# Antibody substitutions against a fungal TUDOR domain protein

The target is the hypervirulence associated protein TUDOR domain-containing protein from Agaricomycetes.

Target sequence: MASSTDIKDKEGEAIHAGDTVYTKIRGGGREGEVETVYDKSGGVVEGSGEGVRIDVKHPPKVVFTDQHGHQVSHNPGTLTHPKK

Starting Fv, numbered sequentially along each chain: VH: QVQLQQPGADLVRPGVSVKLSCKASGYTFTDHPMNWVKQRPGQGLEWIGMIYPLDDDTRLSQKFKDKATLTVDKSSSTAYMQLSSPTSEDSAVYYCARFRNPEEDDDYWGQGTLVTVSA VL: DIVLTQSPASLTVSLGQRATISCRASKSLYDDGVNWLEWYQQKPGQPPKLLIYRASNLASGIPARFSGSGSRTDFTLTINPVEADDVATYYCQQGDDLPFTFGGGTKLEIK

Predicted structure:
């Protein structure tokens, strides 16, 4: 696909399926490997979307499973790639 | 439509453990941690702890580590808090709460259970 | 544990005036570009009701006469103008680190 992927983390790094991402939440953080990325139109631009069981609202969104086994979706701009 | 249902009151004899319930509805119970908060009459709020229903991971305030035990029954979407060896200092309203997720703009709280430990 | 100190403990204002409630944290609550402080309103016999999250964001259905400000260790809840429905106790809560902790509360009354 030659189209630009504008889905980037807080620091401007592109987000791809399989990347480890992190975000701060109340009382801690969430970390996991990216499963699916939805662009602004709600289209899947990374991953397949086939394993997503949650209701993803207000794209763009990044879906991953956190350290407690919760599948979650977050705005791309709230995420970082750890180990910089 | 998210609701957390708690019994309104529970009368407890000193030293007899009590198990408080919080029945969740209107959302997928295993997707959100459940918090418990204590409030003695006329006093402020104290966070007791929280439990992640999917993996049973619990986090307790150090003050309550020997007082409270948090559990869930996933099949009934119900969270529980057991108070061991109650004394008069355990007489309080106990709330369950689902705190907002980062994308949300509100919390969900139960109405609270008034626990009275009789003399 | 992060200690939250609210002042004043009680506050009496006239209808239509401004009420200002302070919350000071024992360490900075600024992390990841966010101030992890919430404000709650509680009326007798009711659970706490979320007013403000992340220091300055209005919770669902909360009127704009409530506002939050401040950063790091010093935070303020402002009610302007105060209405009769605002008689309640107000708590700040930090969400930065476990255990979650609350301020001691500020009781608002109308004279």
């Amino acid at each position: 696909m030659a189209s630009s992927t504008d889905i980037k983390d807080k620091e401007g790094e592109a987000i791809h399926a399989g990347d480890t991402v992190y975000t701060k939440i109340r009382g801690g953080g969430r970390e996991g490997e990216v499963e699916t990325v939805y662009d602004k139109s709600g289209g899947v631009v990374e991953g397949s979307g086939e394993g997503v069981r949650i209701d993803v609202k207000h794209p763009p969104k990044v879906v991953f499973t956190d350290q407690h086994g919760h599948q979650v979706s977050h705005n791309p701009g709230t995420l970082t790639h750890p180990k910089k | 439509q998210v609701q957390l249902q708690q019994p309104g009151a529970d009368l407890v004899r000193p030293g007899v453990s009590v198990k408080l319930s919080c029945k969740a509805s209107g959302y997928t119970f295993t997707d959100h941690p459940m918090n418990w908060v204590k409030q003695r009459p006329g006093q402020g709020l104290e966070w007791i702890g929280m439990i992640y229903p999917l993996d049973d991971d619990t986090r307790l305030s150090q003050k309550f580590k020997d007082k409270a035990t948090l559990t869930v029954d996933k099949s009934s979407s119900t969270a529980y808090m057991q108070l061991s060896s109650p004394t008069s200092e355990d007489s309080a309203v106990y709330y369950c709460a689902r705190f907002r997720n980062p994308e949300e703009d509100d919390d969900y709280w139960g109405q609270g259970t008034l626990v009275t430990v009789s003399a | 544990d992060i200690v939250l100190t609210q002042s004043p403990a009680s506050l009496t204002v006239s209808l239509g005036q401004r009420a200002t409630i302070s919350c000071r944290a024992s360490k900075s609550l600024y992390d990841d570009g966010v101030n992890w402080l919430e404000w709650y309103q509680q009326k007798p016999g009711q659970p706490p009701k979320l007013l403000i999250y992340r220091a300055s964001n209005l919770a669902s259905g909360i009127p704009a006469r409530f506002s939050g400000s401040g950063s790091r260790t010093d935070f303020t809840l402002t009610i302007n103008p105060v209405e009769a429905d605002d008689v309640a106790t107000y708590y700040c809560q930090q969400g930065d680190d476990l255990p979650f902790t609350f301020g001691g509360g500020t009781k608002l009354e109308i004279k």

All structures and outcomes here are computed, not measured, and real binding may differ.

## Round 1

VH L54G with VH R100Y gives a predicted gain and becomes the template. In CDR-H2, glycine gives up the leucine's packing on target G69 and H70, while CDR-H3 position 100 only grazes target R26 before and after. Removing a positive charge near that arginine may help, although VH D107 loses its salt bridge to it.

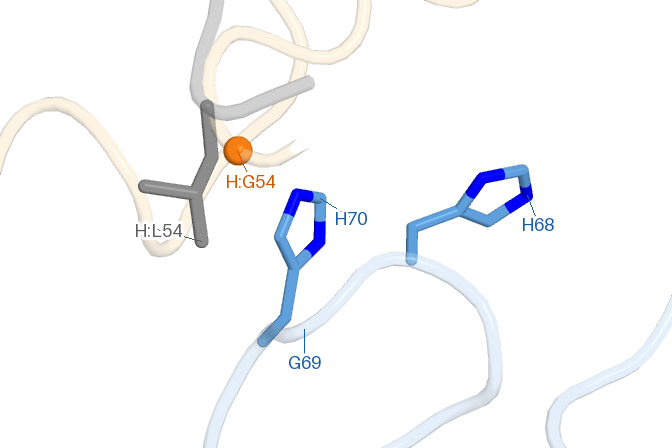
VH L54G near target H68, G69 and H70, with the old side chain gray, the new one orange and target residues blue. Each close-up shows one of several predicted models, with close polar atoms joined by dashes; the text counts only contacts that most of the models share.

## Round 2

VH G54E with VH E103K is far inferior by the score. VH E103 had packed on target H74 and N75 and hydrogen-bonded to the latter. The variant cannot be placed reliably, so repulsion between the new lysine and nearby target K61 is only conjecture.

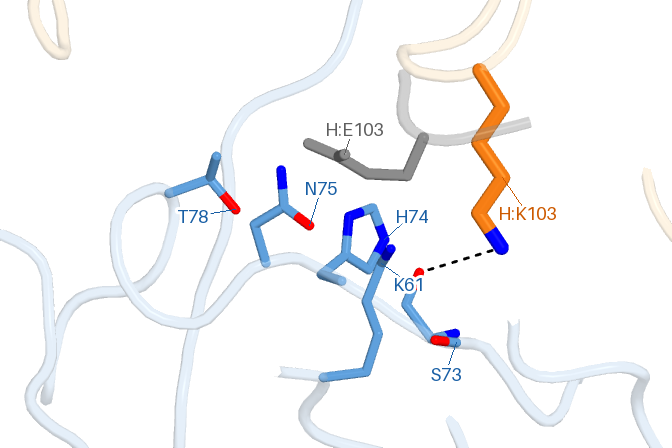
VH E103K with target K61, S73, H74, N75 and T78.

## Round 3

VH N101E and VL D31S are predicted to strengthen binding, and both enter the template. The CDR-H3 asparagine made little contact, whereas glutamate forms a salt bridge with target R30. That charge pair plausibly outweighs the packing on target K24 that the CDR-L1 serine surrenders.

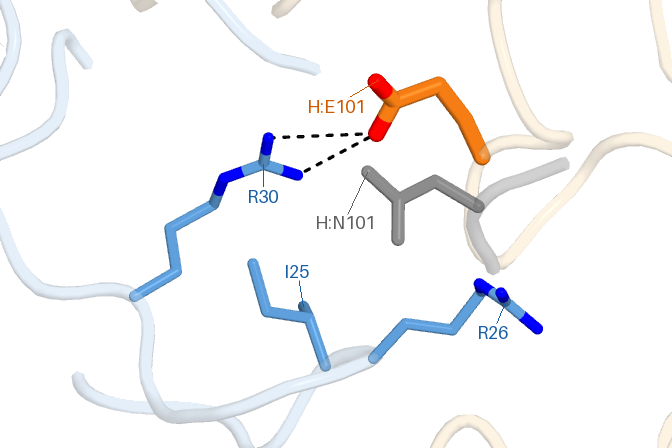
VH N101E with target I25, R26 and R30.

## Round 4

VH Y100F with VL F100Y leaves the score essentially level, and the template stands. Both rings still pack on target R26, and the new VL hydroxyl hydrogen-bonds to its backbone. The rings seem to matter more than which one bears a hydroxyl.

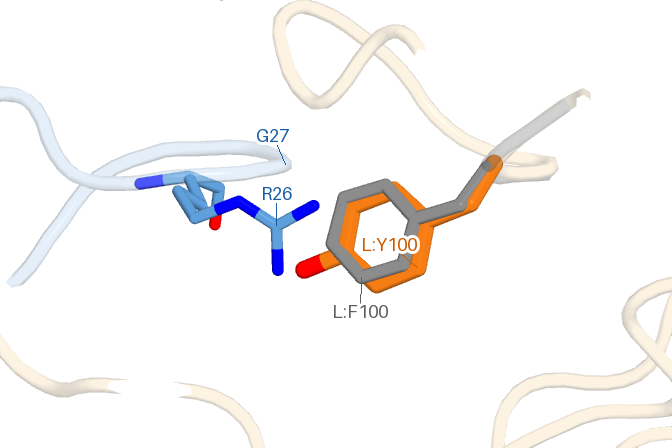
VL F100Y beside target R26 and G27.

## Round 5

VH Y52L with VH D57Y brings a large predicted loss. Leucine scarcely reaches target H68 and H70, which the CDR-H2 tyrosine had packed against, while position 57 keeps touching H68. VH D31 also loses its contacts with target R53, H70 and Q71, suggesting a disturbance beyond the substituted loop.

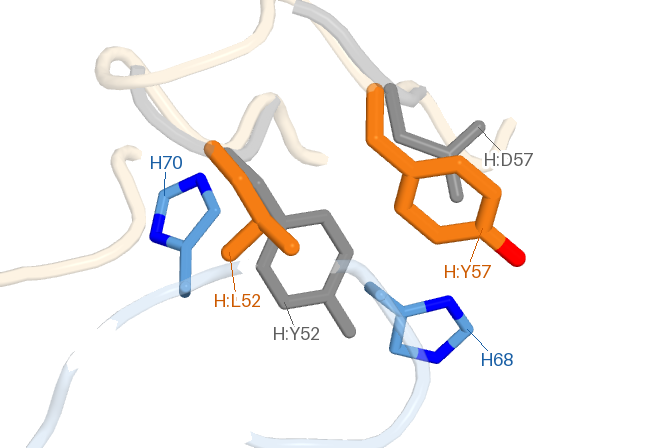
VH Y52L and VH D57Y near target H68 and H70, with the old binder laid onto the new pose.

## Round 6

VH Y52T and VH P102L are predicted to weaken binding greatly. Threonine retains target H70 but not H68, and the same VH D31 contacts disappear. The CDR-H3 leucine adds packing on target T78 to that on H74, apparently too little to compensate.

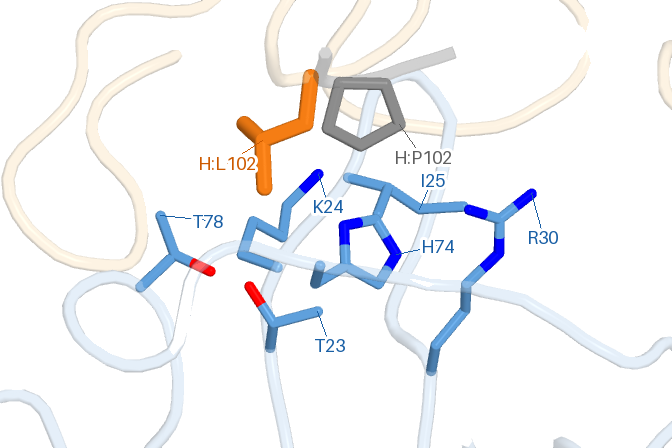
VH P102L among target T23, K24, I25, R30, H74 and T78.

## Round 7

VL E38L with VL G95D is inferior by the score. Leucine removes the CDR-L1 salt bridge to target R26, and the CDR-L3 aspartate makes a new one while keeping the backbone hydrogen bond to target G27. The location of the acid may therefore matter, or position 95 may need glycine's small size.

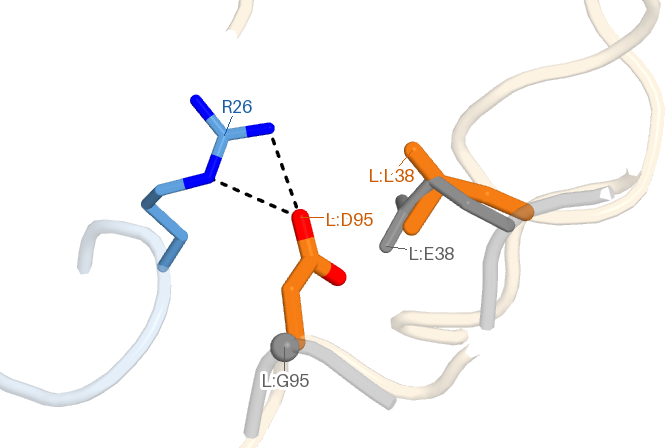
VL G95D and VL E38L around target R26.

## Round 8

A predicted loss follows VL D96N with VL F100M. Neutral asparagine preserves a backbone hydrogen bond with target K24 but cannot keep the salt bridge. Methionine packs on target R26 and G27 as phenylalanine did, though without a flat ring. Either CDR-L3 change could be responsible.

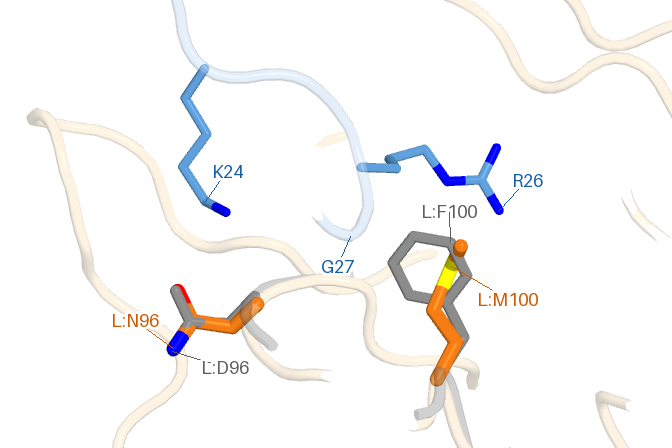
VL F100M and VL D96N near target K24, R26 and G27, with the old binder laid onto the new pose.

## Round 9

VH Y52F with VL E38L is predicted to weaken binding. Phenylalanine maintains packing on target H68 and H70, while leucine replaces the salt bridge to target R26 with packing alone. Together with round 7, this points toward the missing VL glutamate, though neither round isolates it.

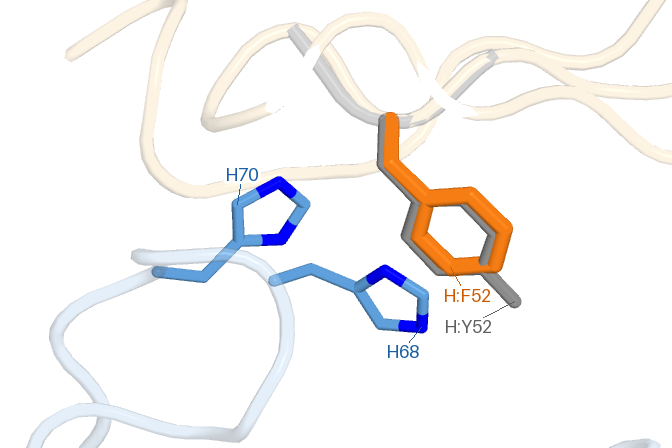
VH Y52F beside target H68 and H70.

## Round 10

VH P102F with VL S31D produces no clear predicted change and is not retained. Phenylalanine extends the proline's packing on target H74 to I25 and T78, and the restored aspartate packs on target K24. Broader contact alone does not improve the design.

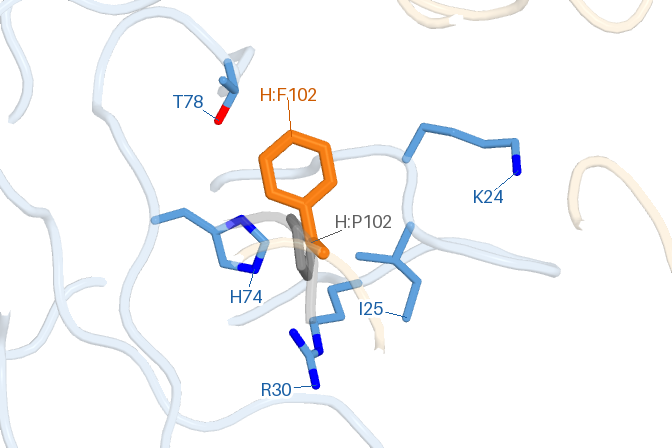
VH P102F among target K24, I25, R30, H74 and T78.

## Round 11

VH E101N and VH D106I together are inferior by the score. The salt bridge to target R30 becomes a hydrogen bond, while position 106 has no stable target contact in either form. As in round 3, an acid at VH 101 appears preferable, although isoleucine could affect the loop indirectly.

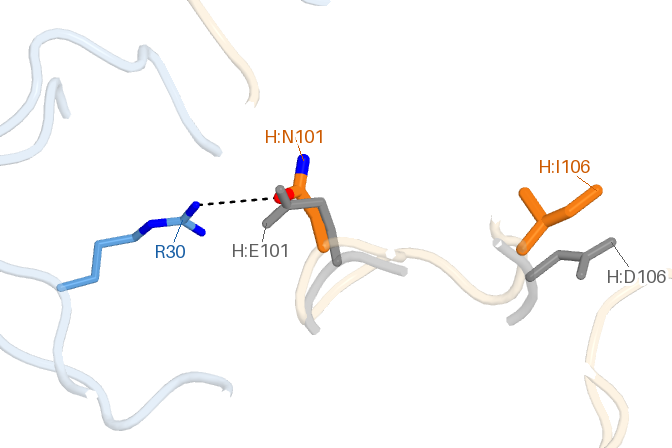
VH E101N and VH D106I with target R30.

## Round 12

VH P33Y with VH Y52H is comparable by the score, leaving the template unchanged. Both positions stop packing on target H70. The CDR-H1 tyrosine instead packs on and hydrogen-bonds to target H68, which the new histidine also touches. These rings may offset the loss of the VH D31 salt bridge to target R53.

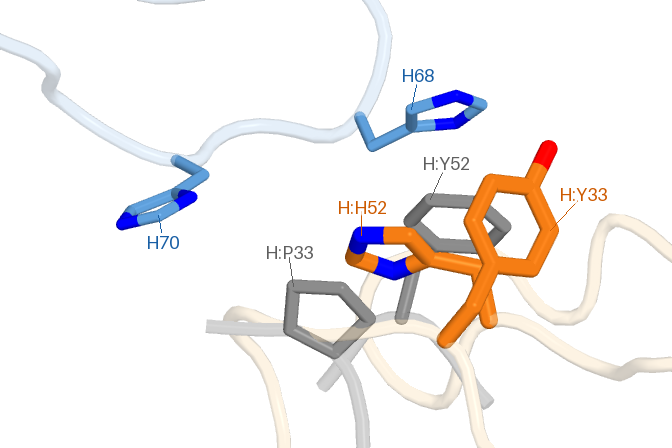
VH Y52H and VH P33Y near target H68 and H70.

## Round 13

VH P53T with VH E104D is superior by the score and is carried forward. Position 53 only brushes target H70 and position 104 has no stable contact, before or after, so direct contacts do not explain the gain. The effect may be indirect: VH D31 and VH H32 gain backbone hydrogen bonds to target H70, although VH Y52 stops packing on it.

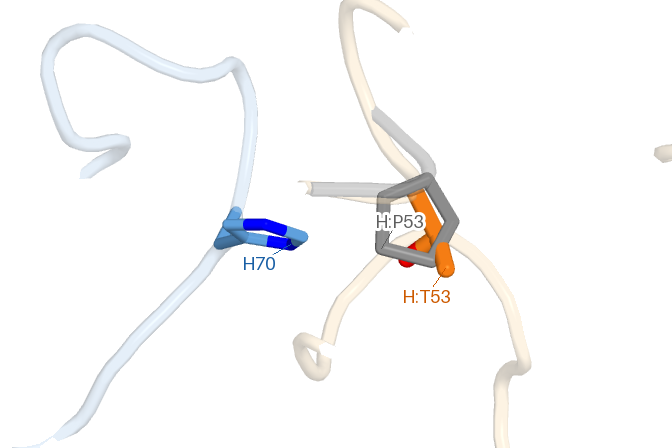
VH P53T near target H70.

## Round 14

VH Y52L with VH D57G gives a predicted loss. Leucine here packs on both target H68 and H70, but glycine abandons the aspartate's contact with H68. Either that contact or the missing ring could account for the result.

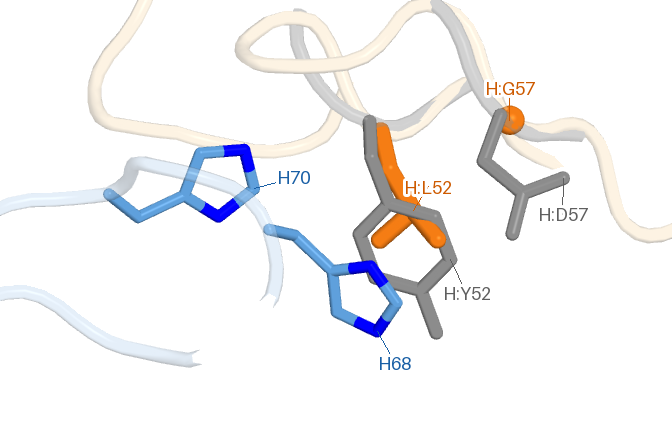
VH Y52L and VH D57G near target H68 and H70.

## Round 15

VH Y52G with VL W36F is far inferior by the score. The CDR-L1 phenylalanine still packs on target K24, I25 and R26, albeit with a smaller ring. Glycine loses target H68, and the two backbone hydrogen bonds gained in round 13 vanish, suggesting that VH Y52 helps seat the neighboring loop.

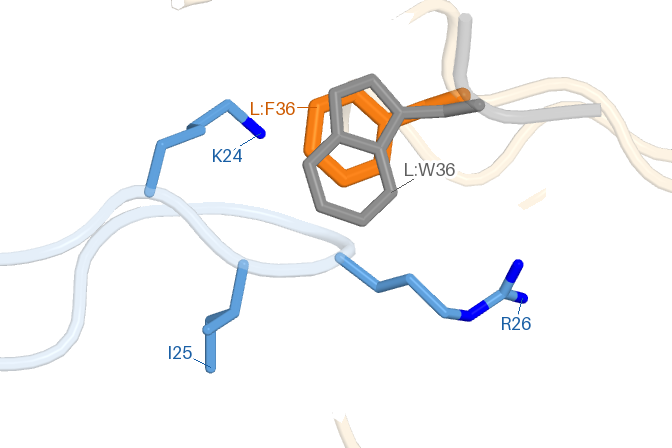
VL W36F against target K24, I25 and R26.

## Round 16

VH P33L and VL G95E cause a large predicted loss. Leucine largely loses the proline's packing on target H70. Glutamate gains a salt bridge to target R26, but the backbone hydrogen bond to target G27 is lost. As in round 7, an acid at VL 95 brings no evident benefit.

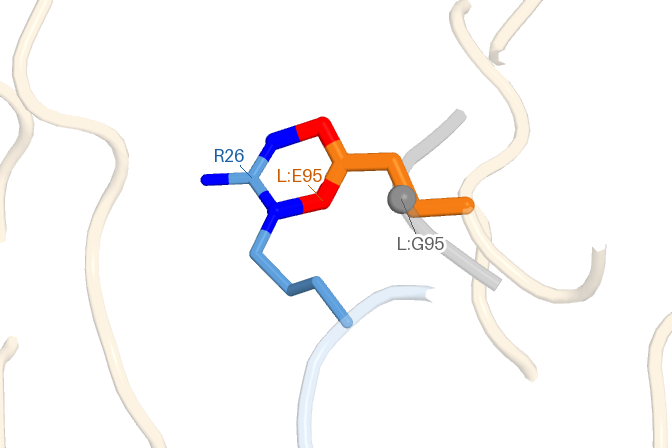
VL G95E beside target R26.

## Round 17

VH T28Y with VL W36R is predicted to weaken binding. The CDR-H1 tyrosine packs on target R53, which threonine hardly reached. Arginine, however, loses the tryptophan's packing on target I25 and R26 and sits close to the like-charged target K24, probably the greater effect.

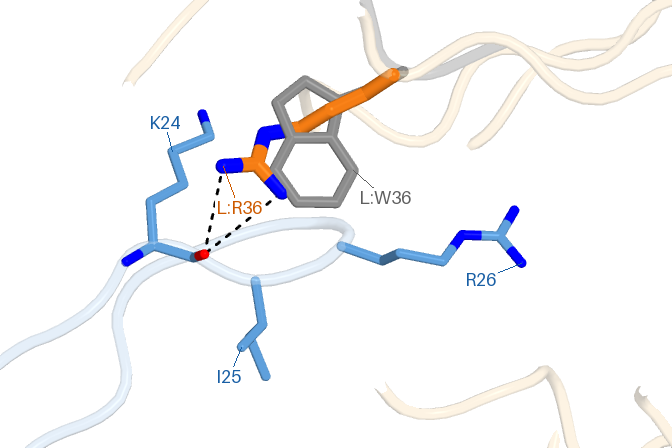
VL W36R near target K24, I25 and R26.

## Round 18

VH H32L with VL W36T is predicted to weaken binding sharply. Leucine keeps the backbone hydrogen bond to target H70, but the small threonine makes almost none of the tryptophan's contacts with target K24, I25 and R26. VL D32 also loses its salt bridge to target K10. Lost packing is the likelier cause.

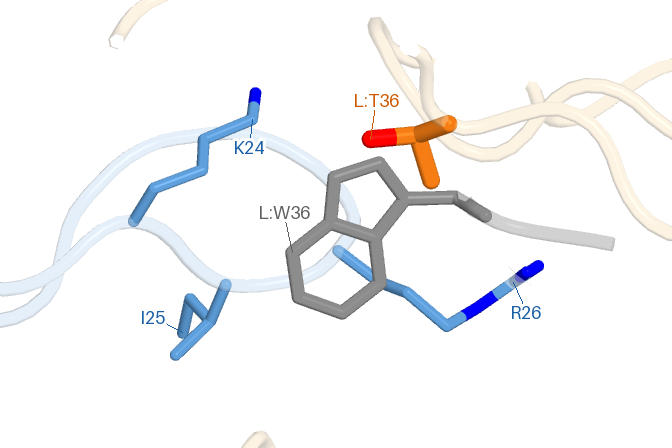
VL W36T near target K24, I25 and R26.

## Final design

The best design comes from round 13 and is far superior to the start by the score, with a confidently modelled interface. It carries VH P53T, VH L54G, VH R100Y, VH N101E, VH E104D and VL D31S.

Final sequence: VH: QVQLQQPGADLVRPGVSVKLSCKASGYTFTDHPMNWVKQRPGQGLEWIGMIYTGDDDTRLSQKFKDKATLTVDKSSSTAYMQLSSPTSEDSAVYYCARFYEPEDDDDYWGQGTLVTVSA VL: DIVLTQSPASLTVSLGQRATISCRASKSLYSDGVNWLEWYQQKPGQPPKLLIYRASNLASGIPARFSGSGSRTDFTLTINPVEADDVATYYCQQGDDLPFTFGGGTKLEIK

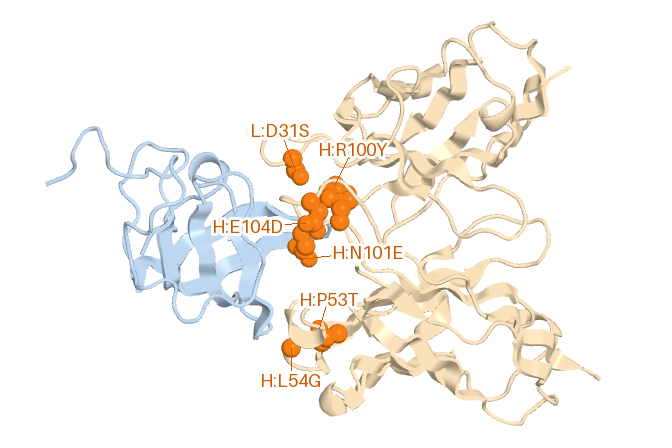
The final complex, with the target pale blue, the binder pale orange and side chains that differ from the start as orange spheres.

## What the predictions favor

Because substitutions came in pairs, preferences at single positions are inferences. The predictions favor well-placed acids facing the target's basic residues: VL E38 for R26, VL D96 for K24, VL D32 for K10, VH E101 for R30, VH D31 for R53 and VH E103 for K61.

Around target K24 to G27, they favor tryptophan at VL 36, aromatic rings at VH 99, VH 100 and VL 100, and glycine at VL 95. At target H68 and H70, they favor a ring at VH 52, aspartates at VH 55 and VH 57, and backbone hydrogen bonds from VH D31 and VH H32.

The changes to avoid, on these predictions, are neutralizing the salt-bridging acids, putting positive charge beside target lysines, making VH 52 non-aromatic, replacing VL W36 and adding an acid at VL 95.